Engineer: The target is a LytTR family transcriptional regulator DNA-binding domain-containing protein from Ferruginibacter: MQTISLNKTAIGLQHLAKNVSALFSAGLPVIRFEEKKEKYFWARPEQICFVVSADHYVKALISYGKQKKWMSRHCTIKDLLGILPGGDFIRLNKFYLLNRSHFAGINEADKILFIDDNFPVPVPHCISKYMLDAVKK

The starting design is an 84-residue minibinder: HNLMIEIYRMQLNGAPDAEVERVTRQVIRGMSPEFARLVYRAVRVLRQIAEMIRNGELGDRPRLGRLANELQDTTDQYVALANQ

Structure prediction before any mutation:
């Protein structure tokens, strides 16, 4: 009998049951994005790494599985901030919203912000020194 | 390294049922039929919860509550069986 394997499975089941119960109790928000034509992804806030505004649409870098993909949503950054839980999201300027838990650095000279394991995000619009200092802390 | 958590993560991300089944078979390797049945029941419940999340159905509180209760009941039965 593989007692260690049975115990590890029990731990996993208990963890998942607790997480689902918390989801039911808290009503944890999920946000729908369009991954591609007629394909949607419901992201949890921790999966949203970076958001770029394009007028009436946002493009969001979503971390899922072992990859990151840009997805879209017909809304503004202001709209997103109204439905996201507080905490980790920093509006860098009118064009960019950063989840600081995914921030991995910035090359200001090349205007590239890095997410997680050096995933590059171009940031051609100026980000103030004040906001850069706030993110780096 | 927890394969049950990985199964749920796969379902949340829309992994094909065949991939989920492959990992499920790893979880149940060496288990009695009674343990394996409880694992498959949990995977089925988790799939339904993941589908509700994917489809934006978390507002259906009675259904989410029923699924949460079924997952807890399955977990309790698994733990009870493991303690015999």
């Amino acid at each position: 009998m593989q007692t260690i394997s049975l115990n590890k499975t029990a731990i996993g089941l208990q963890h998942l049951a607790k997480n689902v119960s918390a989801l039911f109790s808290a009503g944890l928000p999920v946000i729908r994005f369009e991954e591609k034509k007629e394909k949607y992804f419901w992201a949890r806030p921790e999966q949203i790494c970076f958001v770029v505004s394009a007028d009436h649409y946002v493009k969001a870098l979503i971390s899922y599985g072992k990859q990151k993909k840009w997805m879209s949503r017909h809304c503004t950054i202001k709209d997103l901030l109204g439905i996201l839980p507080g905490g980790d999201f920093i509006r860098l300027n009118k064009f960019y919203l950063l989840n600081r838990s995914h921030f991995a650095g910035i090359n200001e000279a090349d205007k590239i912000l890095f997410i997680d394991d050096n995933f590059p995000v171009p940031v051609p619009h100026c980000i103030s020194k004040y906001m850069l200092d706030a993110v780096k802390k | 390294h927890n394969l049950m958590i990985e199964i749920y993560r796969m379902q949340l991300n829309g992994a094909p049922d065949a991939e989920v089944e492959r990992v499920t078979r790893q979880v149940i390797r060496g288990m009695s039929p009674e343990f394996a049945r409880l694992v498959y029941r949990a995977v089925r419940v988790l799939r339904q919860i993941a589908e509700m999340i994917r489809n934006g159905e978390l507002g259906d509180r009675p259904r989410l509550g029923r699924l949460a209760n079924e997952l807890q009941d399955t977990t309790d039965q698994y733990v009870a069986l493991a303690n015999q």

How does it sit?

Analyst: All structures and outcomes here come from prediction, so real binding may differ. The binder's first, third and fourth helices gather around a largely nonpolar helical stretch of the target. Binder M4, M31, F35 and Y78 cover the end bearing target L6 and T9. Binder I5, Y8, L46 and L71 meet target L16 in the middle, while binder I53, L58, R61 and L64 reach target L23 or F24 at the far end.

Engineer: What does I5V do? Binder I5, in the first helix, rests against target H15 and L16.

Analyst: Predicted affinity is about the same, so the starting design stays. Valine keeps target L16 but no longer reaches H15, a contact that seems to matter little.

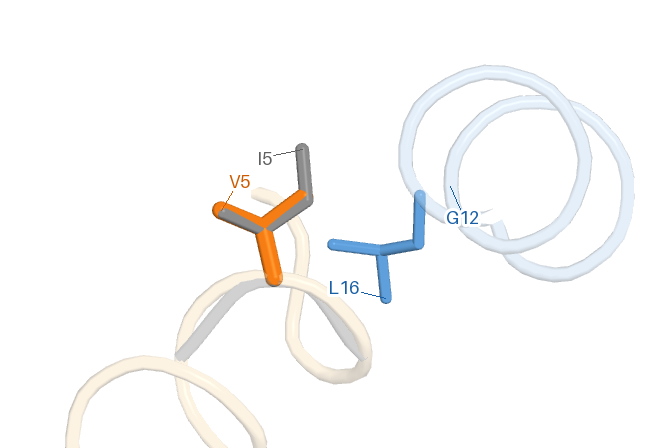
I5V near target G12 and L16, with the old side chain gray, the new one orange and target residues blue. Dashes in these pictures mark polar contacts in a single prediction; some don't hold up in repeat predictions, and the text doesn't count them.

Engineer: In the fourth helix, binder Y78 lies against target L6, T9, A10 and L13 and hydrogen-bonds to the L6 backbone. What about Y78F?

Analyst: There is no real change in predicted affinity. Phenylalanine loses the hydrogen bond but keeps the same neighbours, suggesting that the hydroxyl is dispensable while the ring remains.

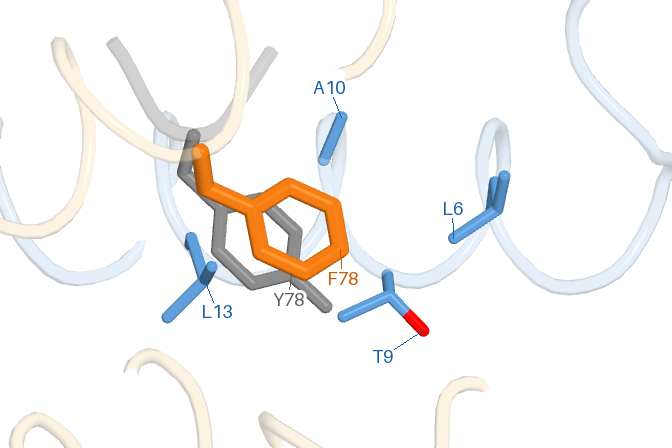
Y78F among target L6, T9, A10 and L13.

Engineer: Binder L64, in the same helix, touches target F24. How does L64F fare?

Analyst: Predicted affinity rises, and this variant becomes the current lead. The phenylalanine contacts target V20 and L23 as well as F24, although binder L71 loses touch with target L16. The larger ring probably fills this hydrophobic patch more completely, shielding more of it from water.

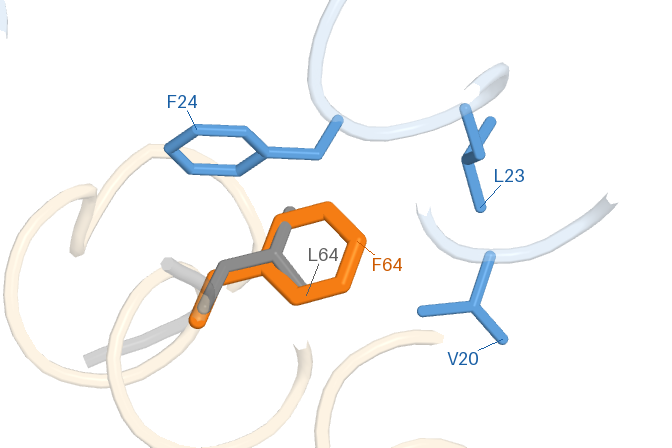
L64F beside target V20, L23 and F24.

Engineer: With L64F carried forward, what about V79T? Binder V79 sits against target Q14.

Analyst: Predicted affinity holds level. Threonine hydrogen-bonds to target Q14, but that bond may only repay the cost of taking both polar groups out of water.

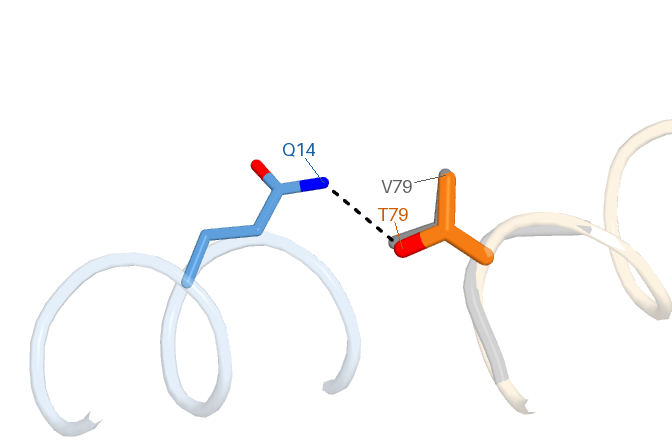
V79T next to target Q14.

Engineer: And D76E? Binder D76, also in the fourth helix, only grazes target E38 and Y40.

Analyst: That leaves predicted affinity much as it was. Glutamate keeps the negative charge and finds no lasting partner on the target, so little seems to be gained or lost.

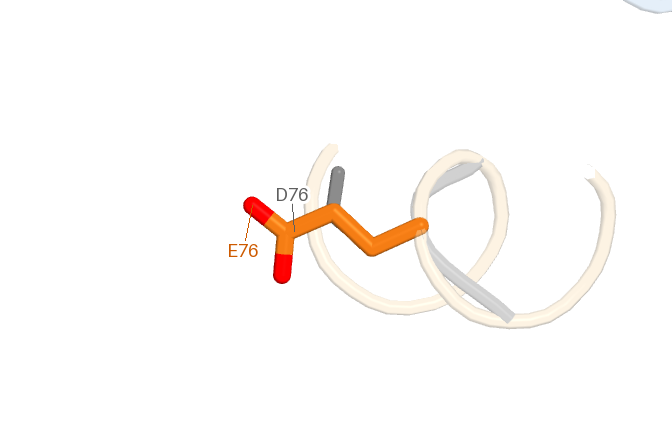
D76E, with no target residue near enough to draw.

Engineer: What happens to I5V now that F64 is present? Binder I5 still touches target H15 and L16.

Analyst: Again, predicted affinity hardly moves. Valine retains only target L16, just as it did in the starting design.

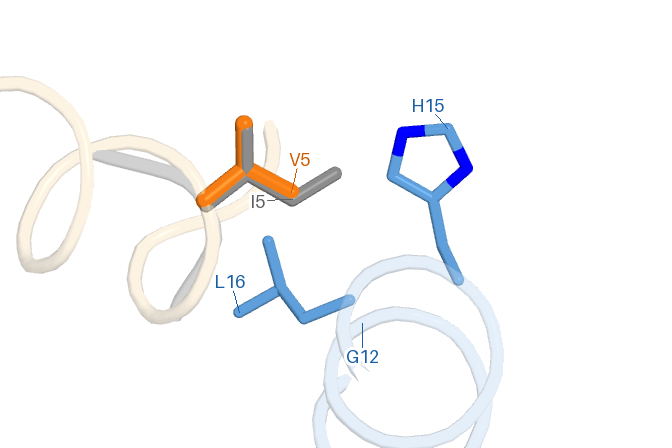
I5V near target G12, H15 and L16.

Engineer: Binder R61, at the start of the fourth helix, contacts target F24 and L28 and hydrogen-bonds to the F24 backbone. What does R61Y give?

Analyst: A fall in predicted affinity, so the current lead keeps arginine. Tyrosine still lies against target F24, but the hydrogen bond is gone, and target L28 now meets binder L58 instead. Arginine's long, flexible chain probably delivers a donor to the backbone carbonyl in a way the rigid ring cannot.

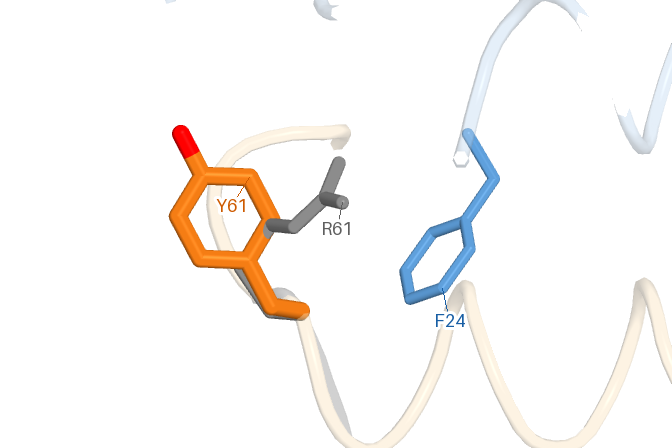
R61Y beside target F24.

Engineer: Further along that helix, binder N69 touches target Y40 and hydrogen-bonds to its backbone. How about N69I?

Analyst: Predicted affinity is essentially unchanged. Isoleucine cannot form that bond and makes no persistent contact with the target, so this backbone hydrogen bond appears to contribute little.

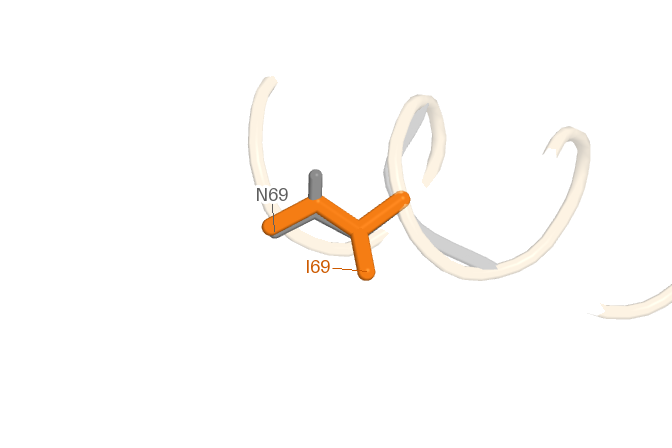
N69I, with no target residue within drawing range.

Engineer: Binder E51, in the third helix, has no regular contact with the target. What comes of E51Q?

Analyst: Predicted affinity neither rises nor falls appreciably. Glutamine also stays clear of the target, which likely explains why removing the charge goes unnoticed.

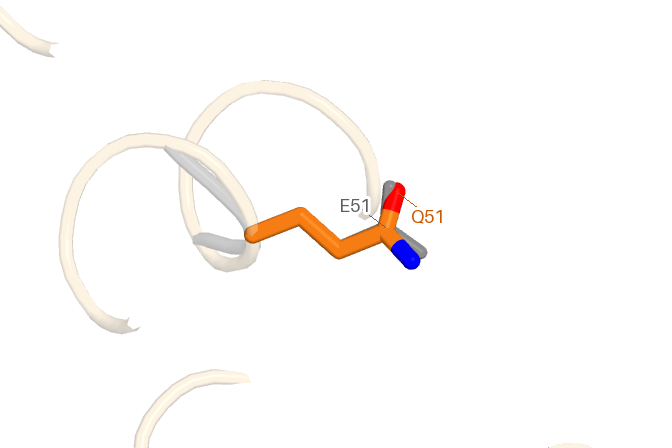
E51Q, with no target residue close enough to show.

Engineer: What about I5L, replacing the isoleucine that meets target H15 and L16?

Analyst: The variant matches the current lead in predicted affinity. Leucine keeps both contacts, while a hydrogen bond from the backbone of binder H1 to target K8 disappears. The side chain's branching pattern seems unimportant here.

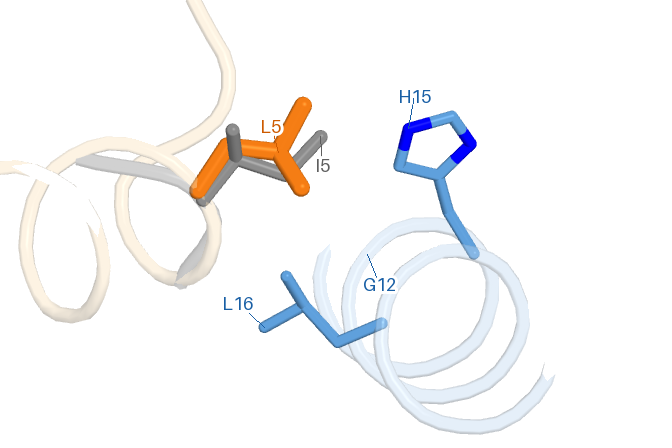
I5L near target G12, H15 and L16.

Engineer: N69D puts an acid in place of the binder amide that bonds to the target Y40 backbone. What follows?

Analyst: Predicted affinity stays about where it was. Aspartate is similar in size but lacks the amide's donor, and it does not hold on to the target. As with isoleucine, the loss appears cheap.

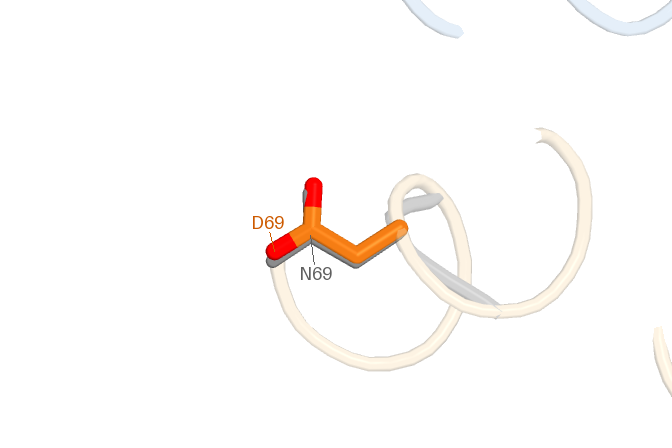
N69D, with no target residue near enough to appear.

Engineer: Binder F35, in the third helix, leans on target L6. How does F35L compare?

Analyst: It comes out about even in predicted affinity. Leucine still meets target L6, though the bond between binder H1 and target K8 drops out. An aromatic ring is apparently not required for this nonpolar contact.

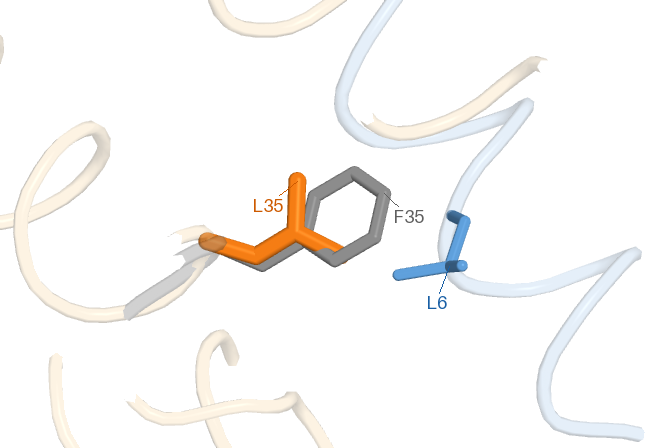
F35L against target L6.

Engineer: And N69M, at the binder asparagine that touches target Y40?

Analyst: Predicted affinity shows no clear shift. Methionine is long and flexible, yet it does not settle on the target either. Branched, acidic and flexible replacements all give up Y40 without an evident penalty.

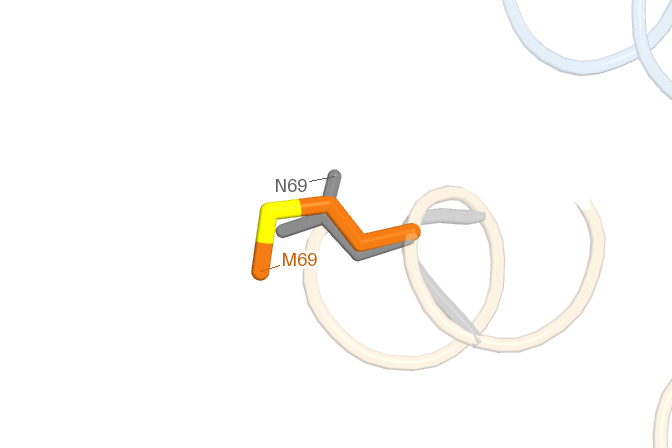
N69M, with no target residue close enough to include.

Engineer: I5T brings a hydroxyl to where binder isoleucine meets target H15 and L16. What is the result?

Analyst: Predicted affinity remains similar. Threonine only brushes those residues, and binder H1 loses its bond to target K8. Since valine, leucine and threonine are all tolerated, this position probably bears little load.

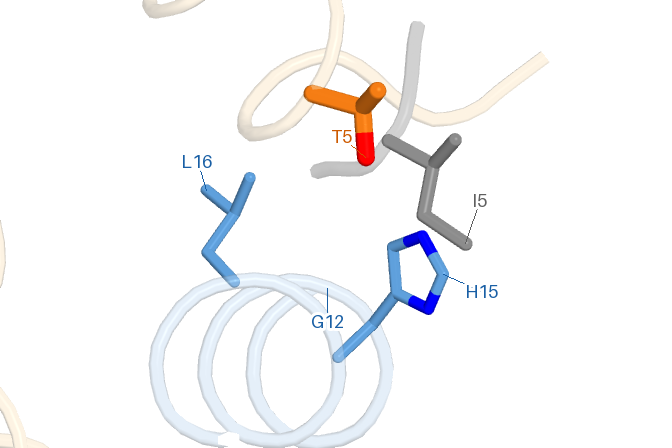
I5T near target G12, H15 and L16.

Engineer: R61E reverses the charge of the binder arginine that contacts target F24 and L28 and bonds to the F24 backbone. How does it do?

Analyst: Predicted affinity falls. Glutamate makes only glancing contact with target F24 and cannot donate to its backbone, while binder L58 again picks up target L28. Tyrosine and glutamate both lose the hydrogen bond and the direct L28 contact, so those losses are a likelier common cause than negative charge alone.

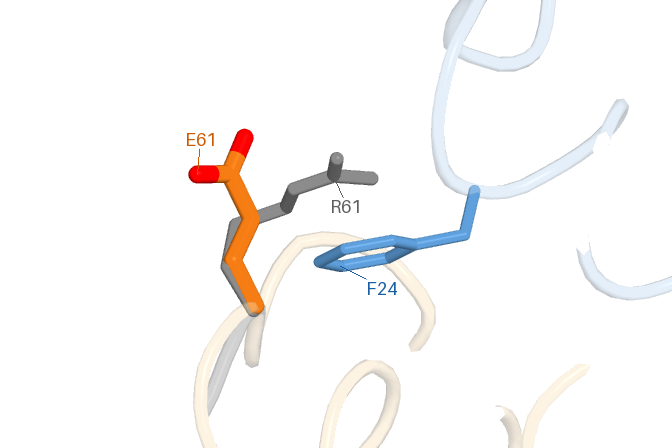
R61E beside target F24.

Engineer: What about F35I, where the binder's ring rests on target L6?

Analyst: The difference in predicted affinity is negligible. Isoleucine preserves the contact with target L6, as leucine does, so a medium-sized hydrophobic side chain seems sufficient.

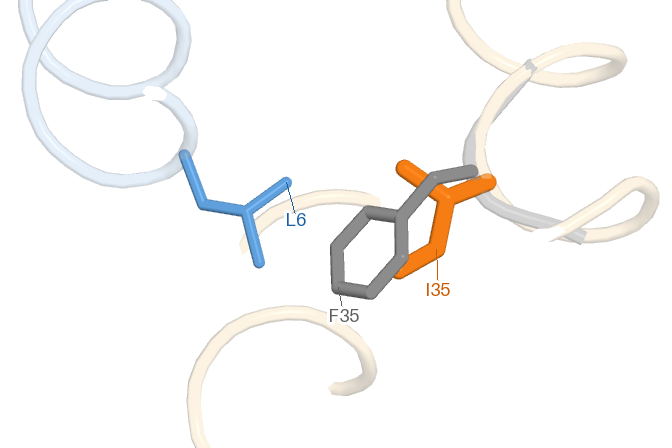
F35I against target L6.

Engineer: Binder D60, in the loop before the fourth helix, has no consistent partner on the target. What does D60Y do?

Analyst: Predicted affinity rises, making this the current lead. Tyrosine lies against target E35, K39, F41 and Y64, around the target's strands, and hydrogen-bonds to E35 and Y64. Its neighbours engage too: binder E57 touches target Y64, binder G59 forms a backbone-to-backbone hydrogen bond with target W42, and binder R61 contacts W42. The ring probably suits the aromatic residues and the lysine's carbon chain, while its hydroxyl serves the polar groups. Removing an acid near target E35 may also help.

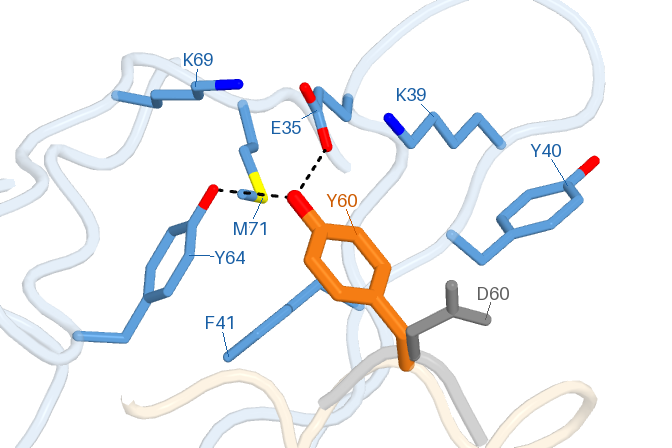
D60Y with target E35, K39, Y40, F41, Y64, K69 and M71.

Engineer: Which design is best overall?

Analyst: The one carrying L64F+D60Y. Its predicted affinity is far above that of the starting design, and its interface is modelled with confidence.

Its sequence is: HNLMIEIYRMQLNGAPDAEVERVTRQVIRGMSPEFARLVYRAVRVLRQIAEMIRNGELGYRPRFGRLANELQDTTDQYVALANQ

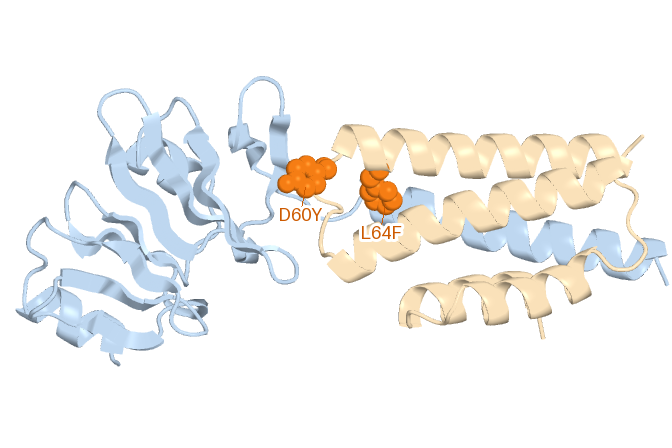
The final complex, with the target pale blue, the binder pale orange and the side chains that differ from the start as orange spheres.

Engineer: So what does this target want from a binder?

Analyst: The predictions favor nonpolar cover along the target's helical stretch, extended onto its strands. At binder position 64 they prefer a large hydrophobic ring spanning target V20, L23 and F24. At binder 60 they prefer tyrosine, which combines packing with hydrogen bonds to target E35 and Y64. Between these, they favor keeping arginine at binder 61, bonded to the target F24 backbone, and avoiding tyrosine or glutamate there.

Elsewhere the demands look looser. Either tyrosine or phenylalanine serves at binder 78, phenylalanine, leucine or isoleucine at 35, and several small or medium side chains at 5. Binder M4, Y8, L46, I49 and L71 also line the target helix, but their individual worth is untested. The substitutions at binder 51, 69, 76 and 79 bring no predicted benefit, and an isolated hydrogen bond is a poor guide to value. The predicted gains come where an aromatic side chain reaches several target residues at once.